Engineer: The target is a C-type lysozyme inhibitor domain-containing protein from Paracoccus, possibly just one domain of it. The site spans several strands and adjoining loops, and our binder is a nanobody.

Target: MTRHAAPILPLLLALAAPALAQPMLSLPLAPDATMTSVTHDCDDGRQVAATYVTSGDDALALVTLEDGPRIFVNVIAASGARYVSGALEWWTKGDQVTFIDAMSDADPVTCTARP

Starting nanobody: DVQLVESGGGLVQPGGSLRLSCAASGDIRGILIMGWYRQAPGKQRELVATINSKGITDYADSVKGRFTISRDNAKNTVYLQMNSLRPEDTAVYYCNAYVLTSSGLYLFYWGQGTLVTVSS

This is the structural model for those sequences.
């Protein structure tokens, strides 16, 4: 009496990890709101994209840094538009931006907006 | 918490000079921006001058060439040297600072103000 052993093929169940939902923020903007995206060429060799949002009396700059996007909030200035995000300043005057990291010993970086 | 205390206000003749001081104390990990604002009776508060941690200054056009902002980081103190004073410089002058506290938050603080009167 010969027993036939059927080959058992192991089924590999690929367990798909659940995709983590990235938190999103929806902001109600005023009817006169604007959103303008600009690429900047910086003296340290970086290219930095910034999106400038205005809505009534509010203004933001969404600046893409090497470690990801940062939200900058407009603050009062005597000249140009000054934005802050923690220890960082993004200060626009015409086509030029001065980028400052107050927690770093590095000198301020000058960036120029592309037309 | 953080407190800002202004000093150096007073009565001065037109063409005279005053030096304002503002000392910050309390829960300070760093001060990124310090500045001076002023408010004349019946008017909105206006920016006079700011100075950041890198020494970059910003002046209102009405005070350029007459006023000088400076800071002493070791003392957490900002100064406003006011020269060639005019009657229109009469106001309460307020110190303002953007401060990192031990909470890890960056917060704006105001002083209580110091009165400057320029009158003949």
């Amino acid at each position: 009496m010969t027993r036939h052993a059927a080959p058992i093929l192991p089924l590999l169940l690929a367990l798909a990890a659940p995709a983590l939902a990235q938190p999103m923020l929806s902001l109600p903007l005023a009817p006169d709101a604007t959103m303008t995206s600009v690429t900047h060429d910086c003296d340290d060799g970086r290219q930095v994209a910034a999106t400038y949002v205005t809505s009534g009396d509010d203004a933001l700059a969404l600046v893409t840094l090497e470690d990801g996007p940062r939200i900058f909030v407009n603050v009062i200035a005597a000249s140009g538009a000054r934005y802050v995000s923690g220890a960082l300043e993004w200060w626009t005057k015409g086509d030029q931006v001065t980028f400052i990291d107050a927690m770093s010993d590095a000198d301020p970086v000058t960036c120029t907006a592309r037309p | 918490d953080v407190q800002l205390v202004e000093s150096g206000g007073g009565l001065v003749q037109p063409g005279g000079s005053l030096r304002l001081s503002c000392a910050a104390s309390g829960d300070i990990r760093g001060i990124l921006i310090m500045g001076w604002y002023r408010q004349a009776p019946g008017k909105q508060r206006e920016l006079v001058a700011t100075i950041n941690s890198k020494g970059i200054t910003d002046y209102a056009d009405s005070v350029k060439g007459r006023f000088t902002i400076s800071r002493d980081n070791a003392k957490n103190t900002v100064y406003l040297q006011m020269n060639s004073l005019r009657p229109e410089d009469t106001a309460v002058y307020y110190c303002n600072a953007y401060v990192l506290t031990s909470s890890g938050l960056y917060l704006f603080y105001w002083g209580q103000g110091t009165l400057v009167t320029v009158s003949s």

Analyst: Structures and outcomes here are all computed, so every statement about binding is a prediction from a modelled interface, not a measurement. Numbering runs sequentially along each chain, without an antibody scheme. Each round modifies the template, the best nanobody so far, and is compared with it.

Engineer: In CDR2, Ile56 rests against target Ile100 and Pro108. What does Ile56Phe do?

Analyst: The modelled interaction gets weaker. Phenylalanine keeps both contacts and adds target Thr98, but binder Lys54 loses its hold on target Pro108 and the Ala106 backbone. The rigid ring may displace its neighbour.

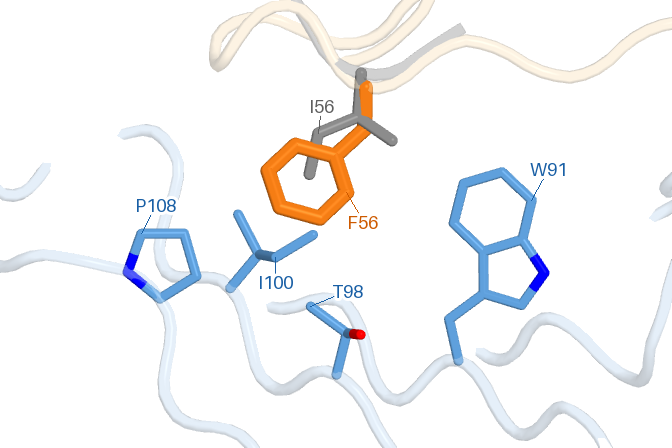
Ile56Phe, with the old side chain gray, the new one orange, and target Trp91, Thr98, Ile100 and Pro108 blue. Throughout, dashed lines are the polar contacts of just the one model drawn; the description keeps to bonds found in a majority of the models.

Engineer: And Asp58Asn+Tyr98Phe? CDR2's Asp58 hydrogen-bonds to target Ser79 and the Ala78 backbone, and touches Ala78 and Trp91. CDR3's Tyr98 meets target Val84 and bonds to the Gly86 backbone.

Analyst: That is predicted to be very damaging, and no reliable binding arrangement emerges. Losing either the charge or the hydroxyl could disrupt hydrogen bonding.

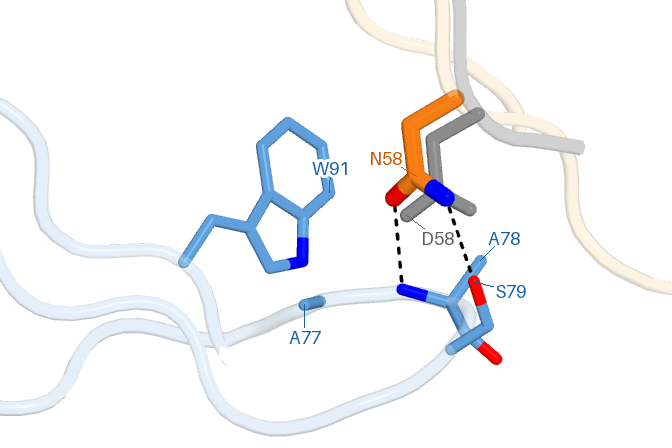
Asp58Asn beside target Ala78, Ser79 and Trp91.

Engineer: Thr50 in CDR2 hydrogen-bonds to target Arg82, while Phe108 in CDR3 covers target Val75. How about Thr50Ala+Phe108Gln?

Analyst: The modelled interaction weakens. Alanine only grazes Arg82, and glutamine finds no lasting partner. Binder Leu32 and Ser53 gain contacts with target Val84 and Ala102 respectively, apparently too little compensation.

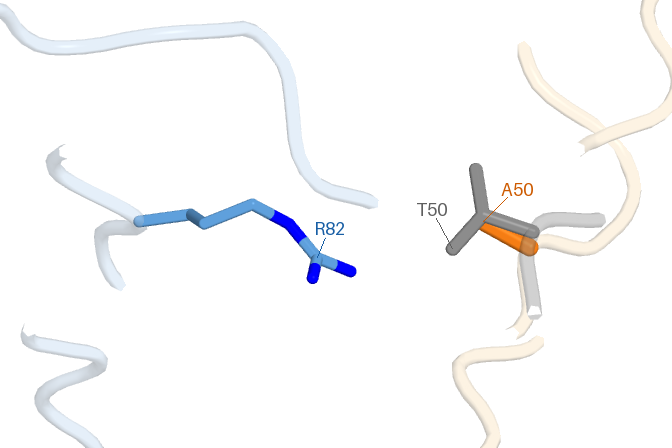
Thr50Ala beside target Arg82.

Engineer: CDR2's Asn52 hydrogen-bonds to target Glu89. What happens with Asn52Trp?

Analyst: The modelled interaction gets much weaker, leaving the nanobody's placement uncertain. A bulky indole probably cannot fit where the small amide meets that carboxylate.

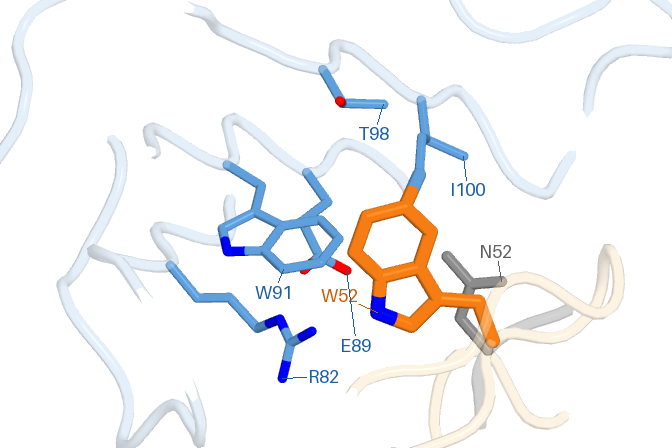
Asn52Trp among target Arg82, Glu89 and Trp91.

Engineer: Ile33Asn+Asn52His changes that same Glu89 partner, plus CDR1's Ile33, which lies against target Arg82 and Glu89.

Analyst: The pair is predicted to be severely damaging, with no dependable docking. Lost hydrophobic packing, altered hydrogen-bond geometry or both could be responsible.

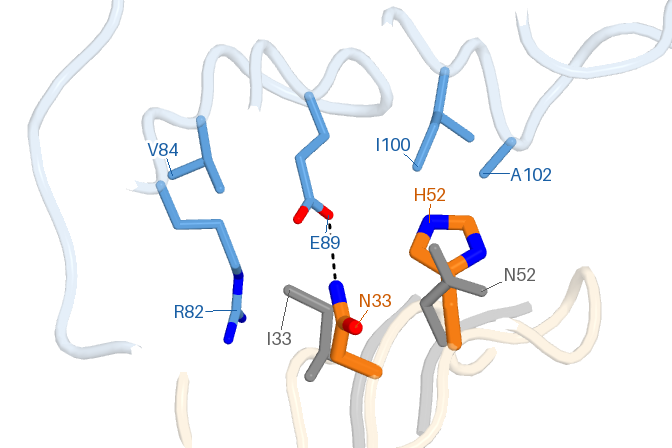
Ile33Asn+Asn52His near target Arg82, Val84 and Glu89.

Engineer: What about Asp58Met, replacing the aspartate that bonds to target Ala78 and Ser79?

Analyst: A far weaker modelled interaction results, without a trustworthy structure. Methionine presumably cannot replace the carboxylate's hydrogen bonds to this loop.

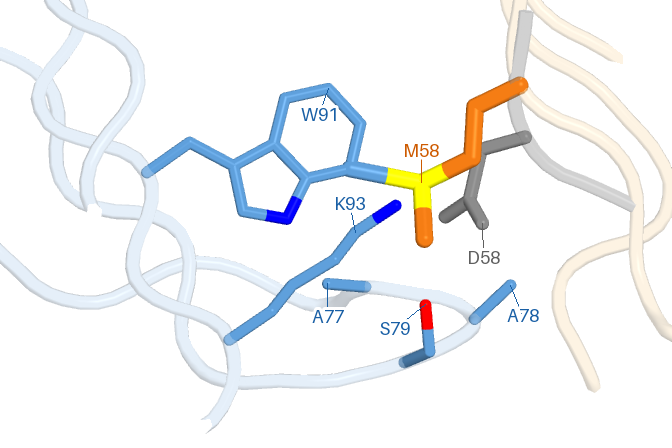
Asp58Met near target Ala78, Ser79 and Trp91.

Engineer: Asn52Val+Ile56Phe alters the residue bonding to target Glu89 and the one touching target Ile100 and Pro108. The result?

Analyst: It is predicted to be highly damaging, and the complex is unresolved. Phenylalanine alone costs less, which suggests that removing the amide adds to the harm.

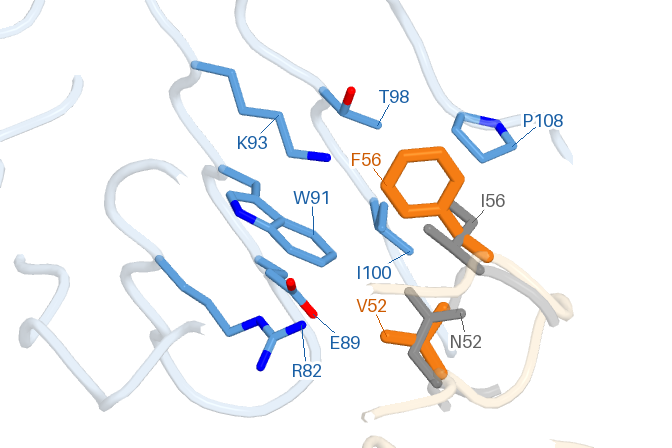
Asn52Val+Ile56Phe with target Glu89, Ile100 and Pro108.

Engineer: CDR1's Leu32 contacts target Ala87 and Ala102, and binder Tyr98 contacts target Val84 and Gly86. How does Leu32Tyr+Tyr98Met fare?

Analyst: The modelled interaction weakens sharply. With no credible arrangement to inspect, crowding at 32 and a lost hydrogen bond at 98 remain guesses.

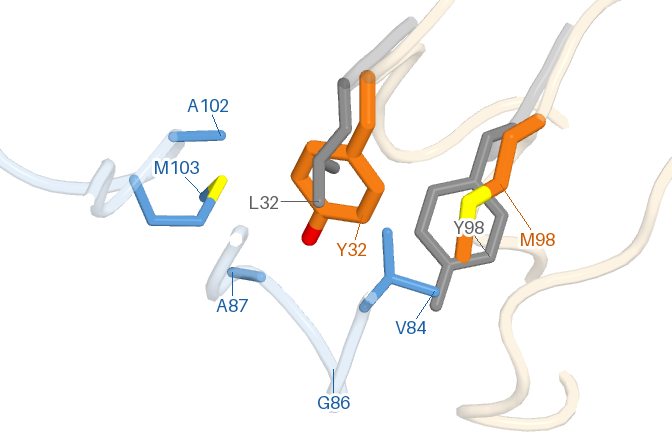
Leu32Tyr+Tyr98Met with target Val84, Gly86, Ala87 and Ala102.

Engineer: Asp58Leu puts a branched side chain where aspartate meets target Ala78, Ser79 and Trp91.

Analyst: That is predicted to be very damaging, and yields no settled binding mode. Leucine roughly shares aspartate's shape, so shape alone seems insufficient.

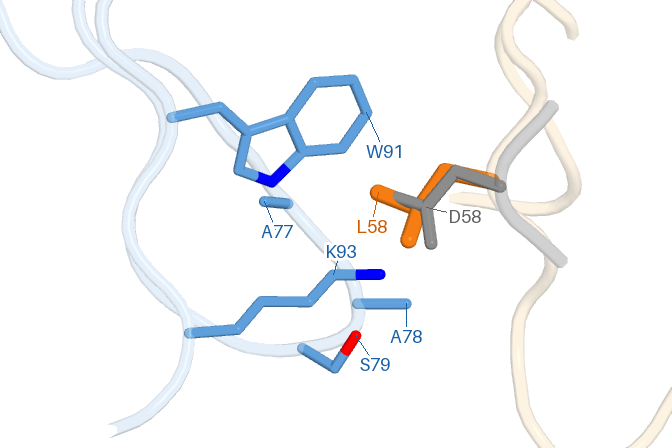
Asp58Leu facing target Ala78, Ser79 and Trp91.

Engineer: And Ile33Tyr+Asp58Val, changing the contacts with target Arg82 and Glu89 and with the Ala78 loop?

Analyst: The modelled interaction becomes much weaker, with no convincing placement. Valine's side chain cannot hydrogen-bond and tyrosine may be too large, but their effects are not separated.

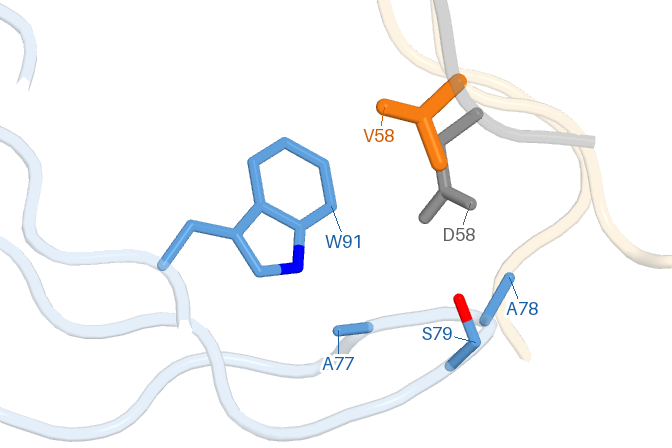
Asp58Val alongside target Ala78, Ser79 and Trp91.

Engineer: Ser53 in CDR2 only brushes target Ala102. What does Ser53Thr bring?

Analyst: The modelled interaction gets stronger, and this becomes the template. Threonine sits against Ala102 and hydrogen-bonds to its backbone. The extra methyl probably adds packing while orienting the hydroxyl.

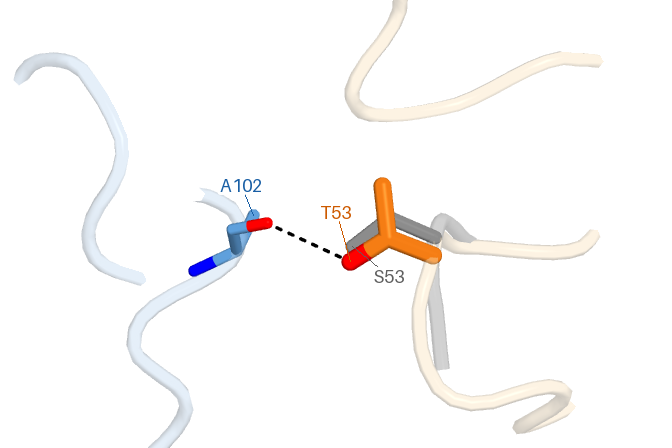
Ser53Thr beside target Ala102.

Engineer: Next door, Lys54 lies along target Ile100 and Pro108 and bonds to the Ser104 and Ala106 backbones. What of Lys54Met?

Analyst: It is predicted to be strongly damaging. Methionine retains the packing but loses those bonds. Binder Thr53 also loses its hydrogen bond, and Ile56 its contact with target Ile100. Lysine's ammonium tip likely anchors this loop through backbone carbonyls.

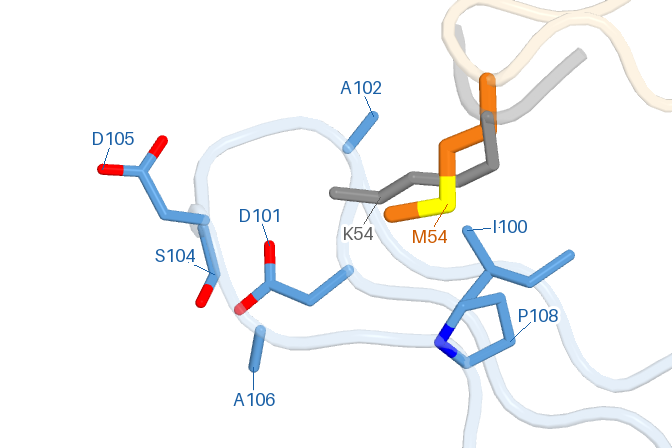
Lys54Met with target Ile100, Ser104, Ala106 and Pro108.

Engineer: In this template, Ile56 touches target Ile100, and CDR3's Ser103 has no consistent partner. What follows Ile56Met+Ser103Gly?

Analyst: The pair is predicted to be tolerated, with essentially no change, so the template stays. Methionine reaches target Trp91 and Thr98 as well as Ile100, while glycine remains unengaged. The contacts don't explain why broader packing brings no gain.

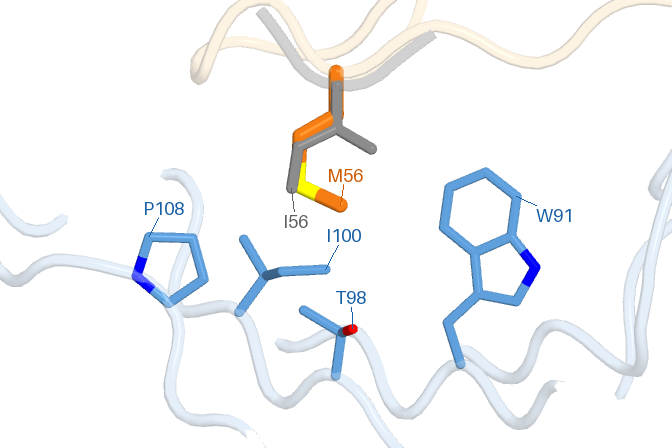
Ile56Met among target Trp91, Thr98, Ile100 and Pro108.

Engineer: Ile56Met+Ser102Leu pairs that substitution beside target Ile100 with one at another CDR3 serine lacking stable contacts.

Analyst: This is predicted to be advantageous, and both substitutions enter the template. Met56 spans target Trp91, Thr98, Ile100 and Pro108, and binder Lys54 gains a bond to the target's Asp101 backbone. Leu102 makes no lasting contact. Flexible methionine may suit this patch, but given the previous round, neither substitution can take sole credit.

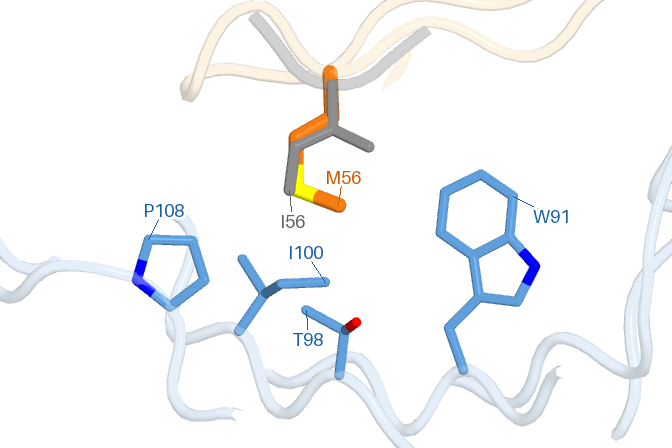
Ile56Met facing target Trp91, Thr98, Ile100 and Pro108.

Engineer: What about Ile33Leu+Tyr106Gln? Binder Ile33 touches target Arg82 and Glu89, and CDR3's Tyr106 lies over target Gly86 and Ala87.

Analyst: The modelled interaction gets far weaker. Leucine keeps only Arg82, glutamine only Gly86, and binder Met56 loses target Pro108. Isoleucine's branching, the aromatic ring or both may be needed for a close fit.

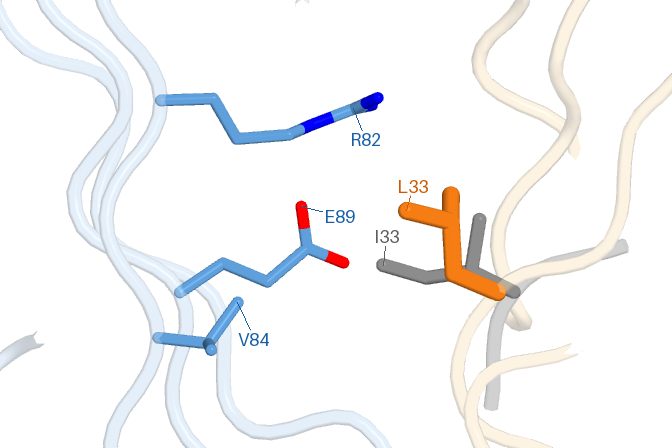
Ile33Leu near target Arg82, Val84 and Glu89.

Engineer: Asp58Glu+Tyr106Leu lengthens the acid bonding to target Ala78 and Ser79 and replaces the ring over target Gly86 and Ala87.

Analyst: Together they are predicted to be very damaging. Glutamate preserves aspartate's contacts, while leucine shifts to target Val84. Binder Tyr98 gains target Val75, but Leu32 loses target Met103, framework Leu47 loses target Ile76, and Thr53 loses its hydrogen bond. Either substitution might shift how the nanobody sits.

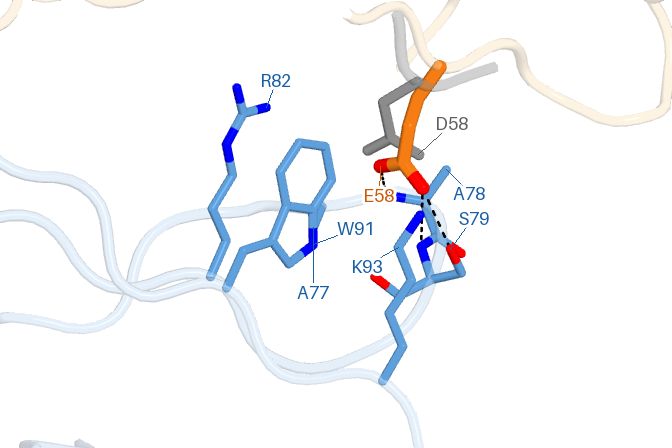
Asp58Glu with target Ala78, Ser79 and Trp91.

Engineer: And Ile33Val+Phe108Tyr, where isoleucine meets target Arg82 and Glu89, and phenylalanine meets target Val75?

Analyst: The modelled interaction is weaker. Valine retains only Arg82, and tyrosine merely skims target Val75 and Val84. Binder Asn52, Met56 and Tyr98 lose their links to target Glu89, Trp91 and Val84 respectively, suggesting that small shape changes spread across the interface.

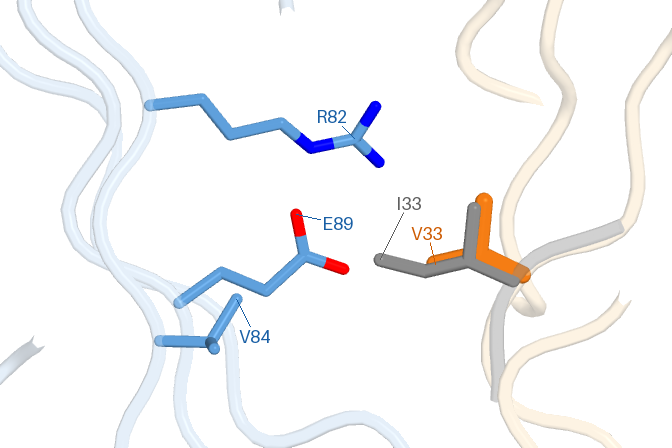
Ile33Val beside target Arg82, Val84 and Glu89.

Engineer: Which design comes out best overall?

Analyst: The one carrying Ser53Thr+Ile56Met+Ser102Leu. Its modelled interaction is much stronger than the starting nanobody's, although confidence in the predicted interface is moderate.

Final nanobody: DVQLVESGGGLVQPGGSLRLSCAASGDIRGILIMGWYRQAPGKQRELVATINTKGMTDYADSVKGRFTISRDNAKNTVYLQMNSLRPEDTAVYYCNAYVLTLSGLYLFYWGQGTLVTVSS

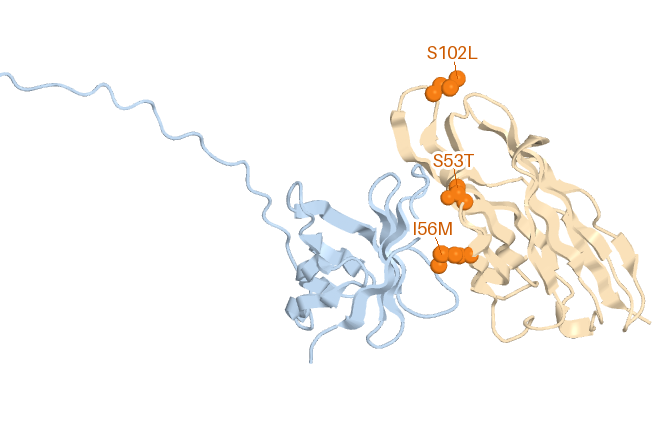
The whole final complex, target pale blue and binder pale orange, with the Ser53Thr+Ile56Met+Ser102Leu side chains as orange spheres.

Engineer: So what does this target want from a binder?

Analyst: The predictions favor a CDR2 with well-placed polar groups: Thr50 for target Arg82, Asn52 for target Glu89, Asp58 for target Ala78 and Ser79, and Thr53 and Lys54 for the target backbone between Asp101 and Ala106. At binder position 56, they favor an aliphatic side chain over phenylalanine, with methionine best when accompanied by Leu102.

Around these, they favor keeping the binder's hydrophobic Leu32 and Ile33 and aromatic Tyr98, Tyr106 and Phe108, though that evidence, like Thr50's, comes from paired substitutions. Framework Tyr37 and Leu47 also contact the target's Ile76 loop but are untested. The clearest things to avoid, by these predictions, are hydrophobic replacements for binder Lys54 or Asp58 and bulky or nonpolar replacements for Asn52.